The target was L-rhamnose mutarotase from Pseudomonadota, an enzyme that interconverts the anomers of L-rhamnose. The site combined a helical surface, bearing charged, aromatic and aliphatic side chains, with a neighboring polar loop. The binder was a 113-residue nanobody, numbered sequentially rather than by an antibody scheme. All structures and binding outcomes were computer predictions, not measurements.

Target sequence: MKRFGFSIEVVNDAALEMYKEMHKQVPQEISGDKGALKKIGLQRMSIYLLPNNTLFMQIEANDDFDPLRDFTYALSLHPVVKEWDDKMHGKDNPLLRRSPNNNTELNWLRLEQVYDWSITEIANVS

Starting nanobody: DVQLVESGGGLVQPGGSLRLSCAASESISSLNIVAWYRQGPGEQRELVAVITSDGSARYADSVKGRFTISRDNAKNMVYLLMSNLRPEDTAVYYCNRPRDAPWGQGTQVTVSS

The two are predicted to dock like this:
Amino acid sequence: MKRFGFSIEVVNDAALEMYKEMHKQVPQEISGDKGALKKIGLQRMSIYLLPNNTLFMQIEANDDFDPLRDFTYALSLHPVVKEWDDKMHGKDNPLLRRSPNNNTELNWLRLEQVYDWSITEIANVS
Amino acid sequence: DVQLVESGGGLVQPGGSLRLSCAASESISSLNIVAWYRQGPGEQRELVAVITSDGSARYADSVKGRFTISRDNAKNMVYLLMSNLRPEDTAVYYCNRPRDAPWGQGTQVTVSS
């Protein structure tokens, strides 16, 4: 199992309220049992709000998971996934701030993990 | 700002092979991800394969084991090697960055006996 952390800024307060509202009912094509998140090997996704309209996302995924590769692949799995992504990151009034480098793949900034402890990893000492 | 141009399409018999090329107008080393897509007659465009800058690749189920995506940063090229081609692989093939990039003209692949 792999763990990743990311951050991104929400463009303004109105966008933050829309972001929260949309996450009250994430489409089944994304989060459902046959949805994109499960198909690409995600096990858990948690998103937290930090100060200054910044979001922190933590994910857990299968051992062969690659965030850039697999989130990109997810966009092709259903039109609803692409439409959701366009609302978040697209050209027309996105909710999330776009990367200053247009050649980057995920607008989300990959964060450095500085500590990792779990009760299950204690049990898995080889 | 990087332009991607497809080439290498053509007519091929079932079971044959073909290599598509995707030429970049600038250094491809700045592109962290490139993908190949295809659009068959009357169909929606679908992702075929994706490759990251470190060579990590993923494939649509319909082409696993038959297609190979690769990149050559020194030549500013991304390739799609298609083997064991089937009539259902007939499509216009496009290479693109997955986000907010305009589509090129594509390259036609026709698999016909």

In the starting model, the nanobody's CDR2 faced target R69, D70 and Y73, and framework residue L47 rested on target Y73 and S76. CDR1 lay against target L68, T72 and E105, while CDR3 reached target D85, H89, K91 and R98. All mutations were in the nanobody, and each candidate was built on and compared with the best design so far.

The first candidate, S30R/I33L in CDR1, was predicted to be severely damaging. S30 had only grazed target N103, whereas I33 had packed against target L68, T72 and E105. The candidate could not be placed reliably, leaving it unclear whether the bulky arginine or the differently branched leucine was responsible.

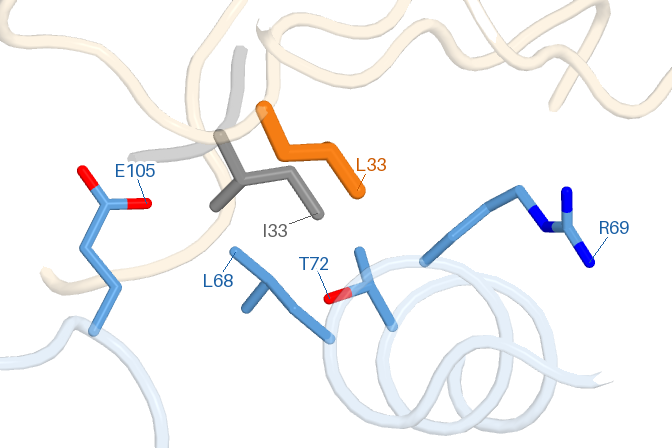
I33L near target L68, R69, T72 and E105, with the old side chain in gray, the new one in orange and target residues in blue. In every panel, a dashed line is a polar contact in that particular model; the text follows the consensus of the predictions, so the two can differ.

With S56G/R99N, predicted affinity fell. Glycine removed the CDR2 hydroxyl that had hydrogen-bonded to target R69. In CDR3, R99 had formed a salt bridge with target D85, packed on H89 and bonded to the E105 backbone, but the shorter, neutral asparagine only brushed E105 and N107. A new salt bridge from binder R58 to target D64 apparently did not compensate.

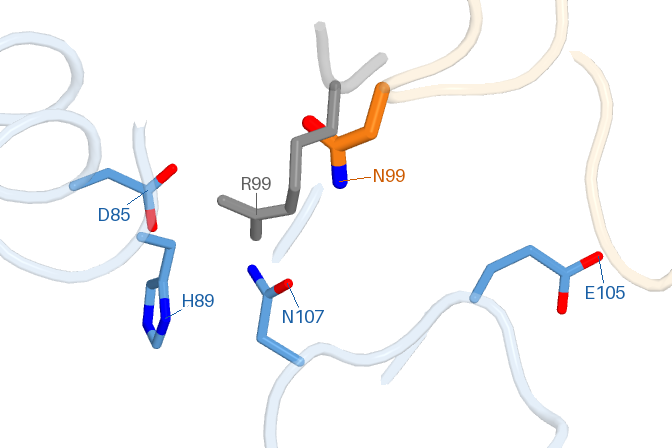
R99N with target D85, H89, E105 and N107.

R58N/P98S lowered predicted affinity sharply and yielded no dependable pose. R58 in CDR2 had paired with target D70, hydrogen-bonded to the K39 backbone and lain against R69 and Y73. Asparagine lacked the charge and probably the reach for this role, while serine replaced a rigid CDR3 proline that had rested on target T72.

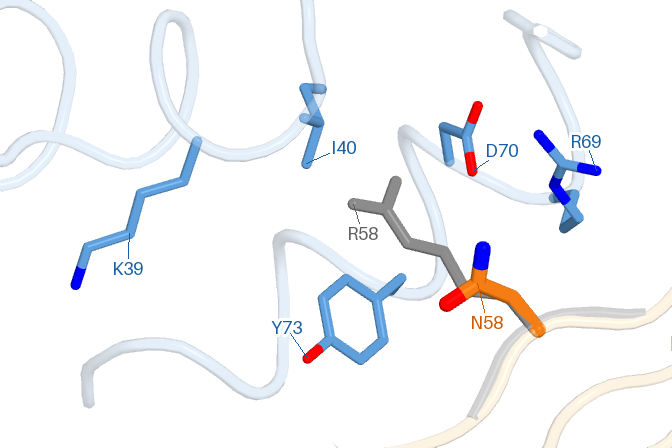
R58N, overlaid on the earlier pose, with target K39, R69, D70 and Y73.

R58L/R99H was predicted to be highly damaging, and its binding mode was uncertain. The two arginines had engaged target D70 and D85. Leucine offered only nonpolar packing, and histidine is shorter and mostly neutral, so the loss of both salt bridges was a plausible cause.

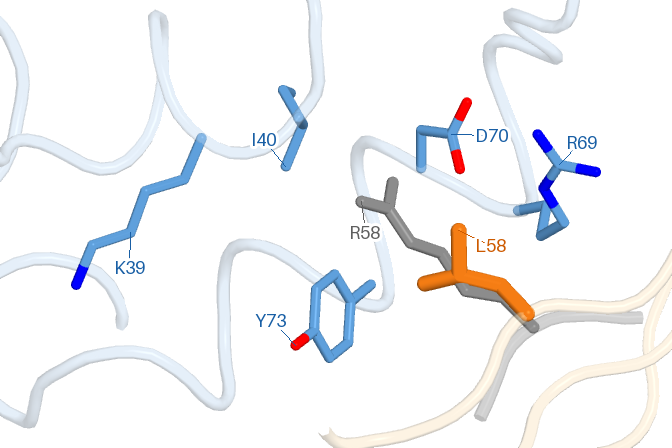
R58L with target K39, I40, R69, D70 and Y73.

For I33R/R58K, predicted affinity dropped steeply, again without a credible complex. Lysine kept the charge suited to target D70 but lacked arginine's flat, multiply hydrogen-bonding tip. The other mutation put a charge where isoleucine had packed on target L68 and T72, so lysine could not be judged separately.

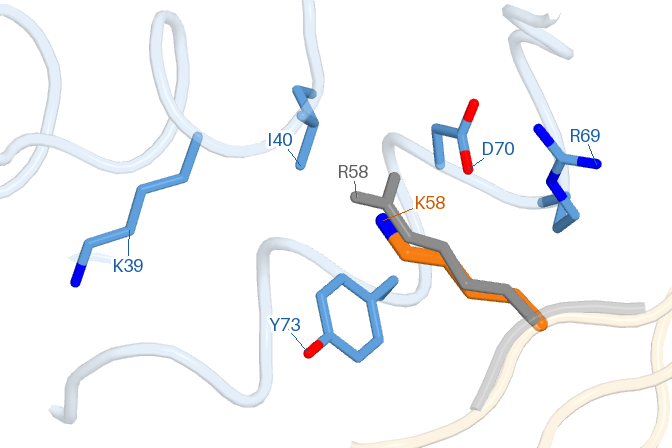
R58K, overlaid on the earlier pose, with target K39, R69, D70 and Y73.

S56T/R58E also produced a large fall in predicted affinity, with no reliable placement. Threonine added a methyl group to the serine that had bonded to target R69. Glutamate reversed the charge facing target D70, probably turning attraction into repulsion.

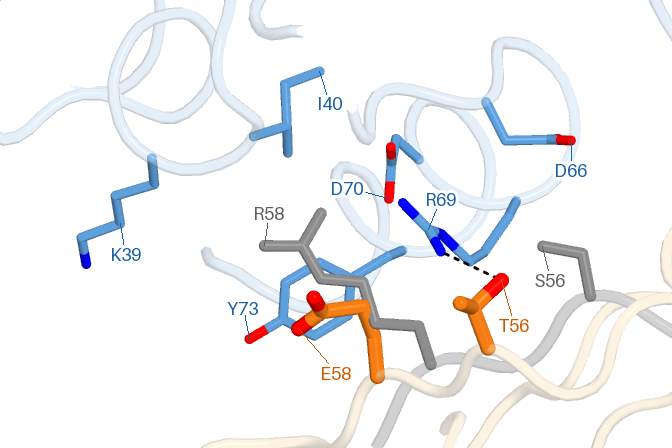
R58E and S56T with target K39, D66, R69, D70 and Y73.

Y59I/R97L was predicted to be strongly advantageous. Position 59 in CDR2 made only marginal contact with target Y73 before and after. In CDR3, R97 had skimmed the target's N102–T104 loop, whereas leucine packed on N103 and T104, suggesting that a compact, uncharged side chain fitted this neutral stretch better. Binder I33 gained packing on target T104, and binder R99 and D100 engaged target N102, although R99 lost its contacts with H89 and the E105 backbone. Both mutations were carried forward.

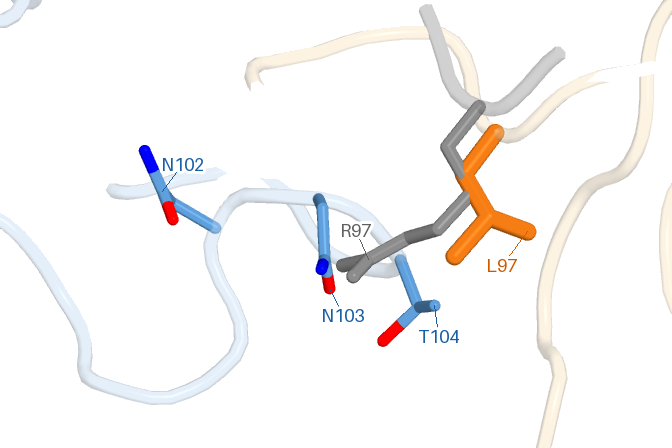
R97L with target N102, N103 and T104.

Predicted affinity fell substantially with I33L/D100K. The pose shifted, and L33 packed on target L68 and R69 instead of L68, T72 and T104. D100 in CDR3 had lain against target K91, formed a salt bridge with target R98 and hydrogen-bonded to N102. Lysine kept no stable contact, consistent with repulsion from this basic patch, and binder L97 and R99 also lost packing on the target loop.

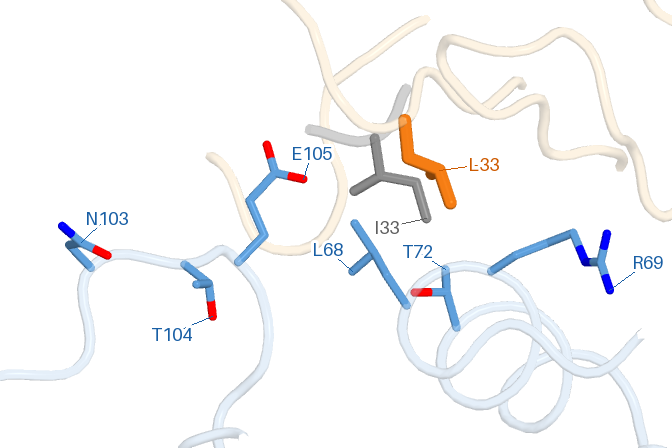
I33L with target L68, R69, T72, T104 and E105.

N32S/T52L was predicted to be very damaging. The shorter serine lost the hydrogen bond from N32 in CDR1 to target E105. In CDR2, leucine extended the packing of T52 on target R69 to D66 and L68. The wider contact did not rescue the candidate, perhaps because a large nonpolar group was ill suited to the charged residues around it.

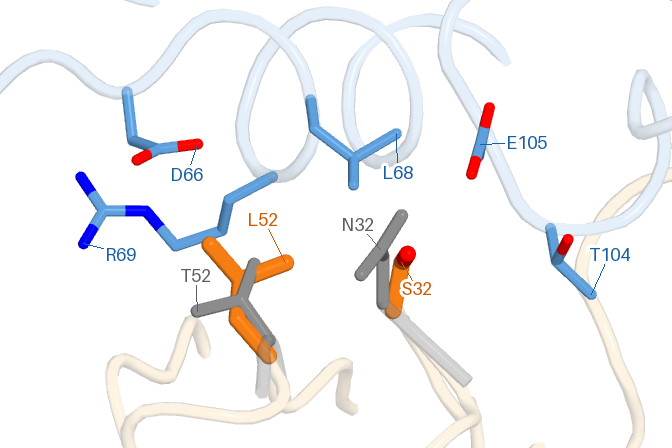
T52L and N32S with target D66, L68, R69, T104 and E105.

S56D/P98L brought a steep decline in predicted affinity. Although aspartate might have paired with target R69, it lost the serine's hydrogen bond and hardly touched that residue, possibly because target D66 and binder D54 already made the area acidic. Leucine gave up the proline's packing on target T72 and only grazed E105.

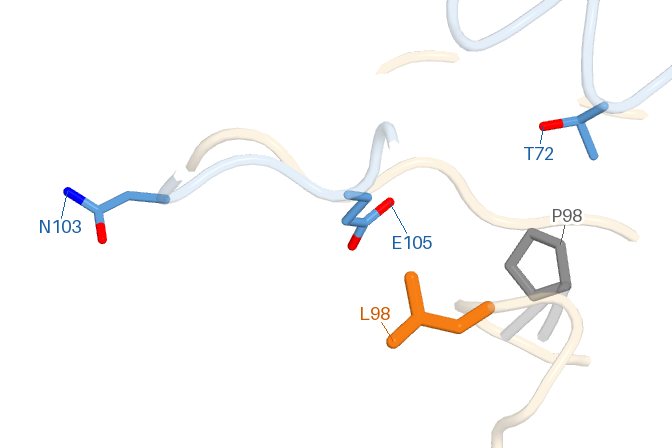
P98L with target T72, N103 and E105.

N32Y/L97K was predicted to be damaging. Tyrosine packed on target E105 but did not retain the asparagine's hydrogen bond. Lysine lost the leucine's packing on target N103 and T104, echoing the loose contact of the original arginine. Binder I33 and R99 also lost packing on that loop, and the salt bridge from binder D100 to target R98 disappeared.

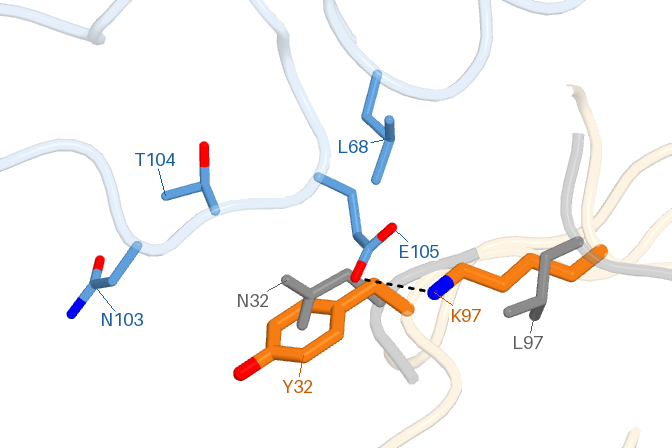
N32Y and L97K with target L68, N103, T104 and E105.

With V50H/S56W in CDR2, predicted affinity fell heavily and no trustworthy pose emerged. V50 had lightly touched target R69 and T72, and S56 had bonded to R69. The two rings may have crowded the helical surface, and tryptophan also removed the serine hydroxyl.

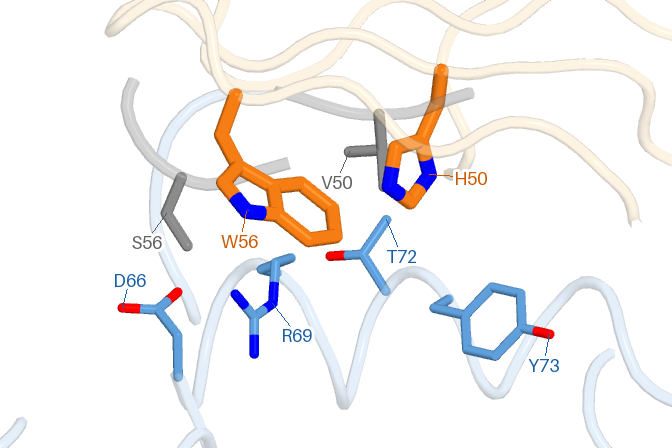
S56W and V50H with target D66, R69, T72 and Y73.

Predicted affinity rose with I59Y/P98L. The restored tyrosine still lay at the margin of target Y73. This time L98 kept the packing on target T72 and added a backbone-to-backbone hydrogen bond with N103, possibly because leucine, unlike proline, has a backbone NH and greater flexibility. Binder N32 gained packing on target E105, while binder R99 recovered H89 and bonded to the N102 backbone. The contrast with S56D/P98L pointed to S56D as the earlier liability, although position 59 also differed. This candidate became the best design so far.

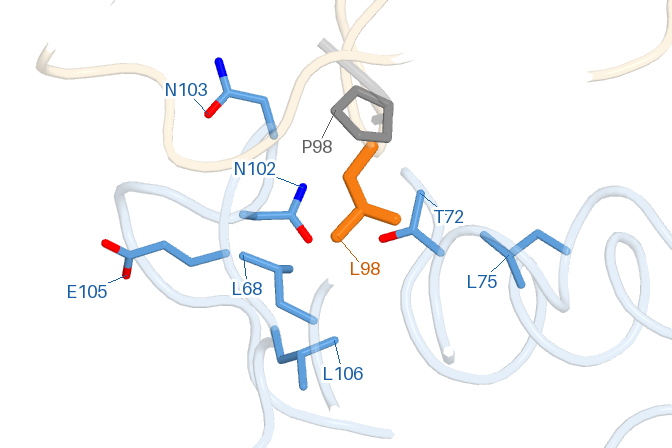
P98L with target L68, T72, L75, N102, N103 and E105.

T52D/D100N was predicted to be severely damaging, and the complex was not modelled with confidence. Aspartate replaced the threonine packed on target R69, adding negative charge near target D66. Asparagine kept roughly the shape of D100 but could not form its salt bridge with target R98.

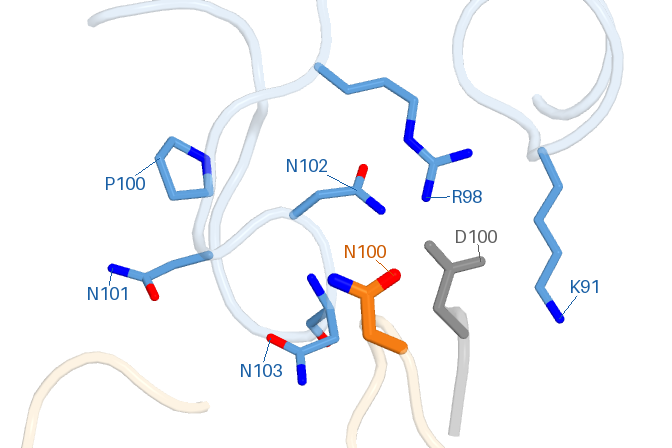
D100N, overlaid on the earlier pose, with target K91, R98, N102 and N103.

N32H/T52G caused a large loss of predicted affinity and left the pose unresolved. N32 had by then packed against and hydrogen-bonded to both target T104 and E105, an arrangement that a histidine ring might not reproduce. Glycine removed the side chain that had rested on target R69.

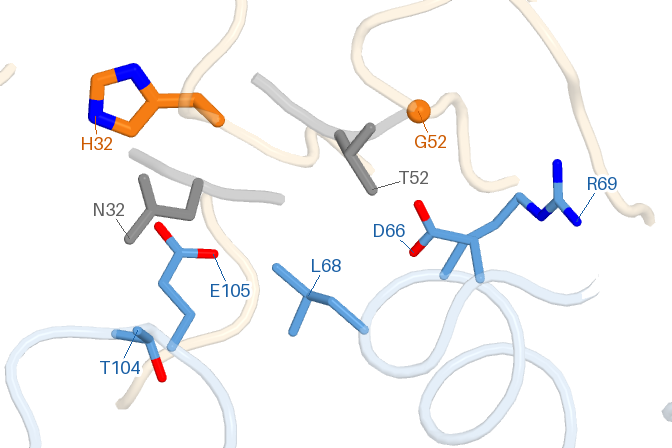
N32H and T52G with target D66, L68, R69, T104 and E105.

For R58S/L97R, predicted affinity fell sharply, with no convincing binding mode. Serine was probably too short to replace the contacts of R58 with target K39, I40, R69, D70 and Y73. The second mutation exchanged the leucine packed on target N103 for the arginine that had previously engaged this loop only loosely.

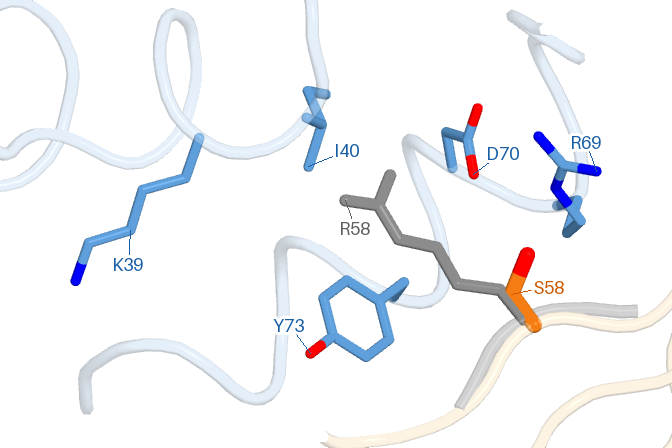
R58S, overlaid on the earlier pose, with target K39, I40, R69, D70 and Y73.

S30R/T52Q was predicted to be highly damaging and could not be positioned reliably. S30 had been only just in contact with target T104, so lost contacts did not explain any effect there. Glutamine may have been too long for the space that T52 occupied against target R69.

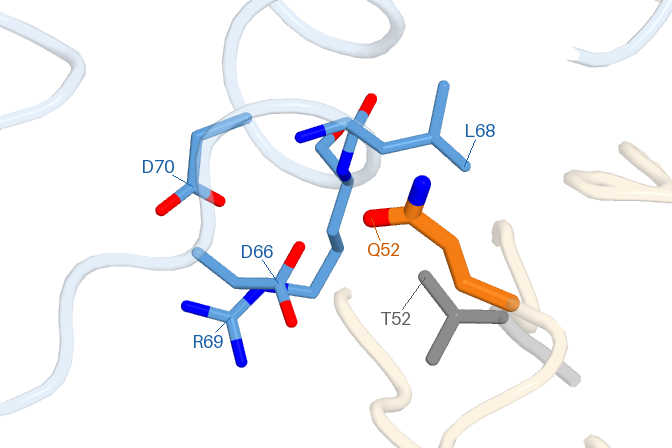
T52Q, overlaid on the earlier pose, with target D66, L68, R69 and D70.

L31F/S56T lowered predicted affinity greatly and gave no dependable pose. L31 in CDR1 had only brushed target T104, and threonine retained a hydroxyl that could in principle bond to target R69. The earlier contacts offered no clear explanation, though added bulk at either position was a possibility.

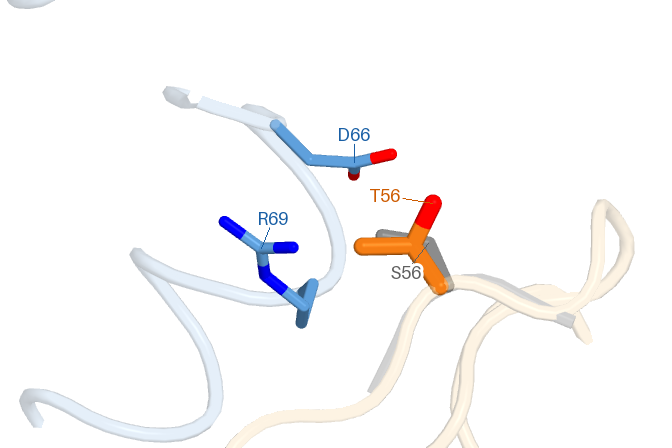
S56T, overlaid on the earlier pose, with target D66 and R69.

The best design overall came from the I59Y/P98L candidate. Because position 59 had reverted, it differed from the start only by R97L/P98L. Its interface was modelled with confidence, and its predicted affinity was far higher than that of the starting nanobody.

Final nanobody: DVQLVESGGGLVQPGGSLRLSCAASESISSLNIVAWYRQGPGEQRELVAVITSDGSARYADSVKGRFTISRDNAKNMVYLLMSNLRPEDTAVYYCNLLRDAPWGQGTQVTVSS

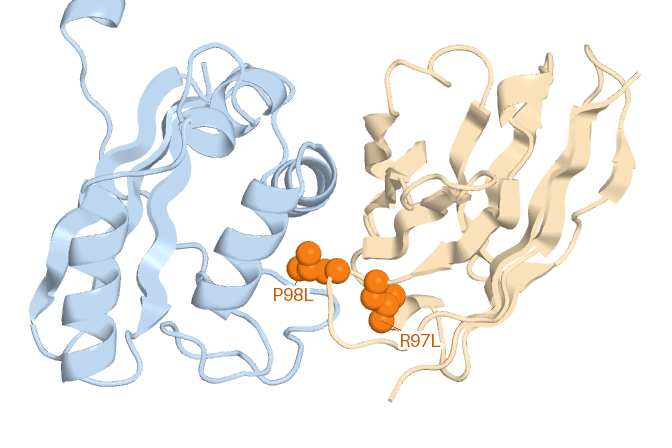
The final complex, with the target in pale blue, the binder in pale orange and the side chains that differ from the start as orange spheres.

Overall, the predictions favored a binder with complementary charges at three positions: R58 facing target D70, R99 facing target D85, and D100 facing target K91 and R98. Every candidate that replaced one of these had lower predicted affinity. They also favored leucines at binder positions 97 and 98, packed against target N103 and T72, with CDR3 hydrogen-bonded along the target loop. In CDR1, the preferred residues were asparagine at 32 for bonding to target T104 and E105 and isoleucine at 33 for packing on L68, T72 and T104. In CDR2, they were the small hydroxyl-bearing T52 and S56 beside target R69. Framework L47 covered target Y73 and S76 but was never varied.

The changes to avoid, according to the predictions, were removing or reversing the three charges, placing a long basic side chain at binder position 97, and adding bulk or negative charge beside target R69. Because mutations were tested in pairs, these preferences for individual positions remained inferences.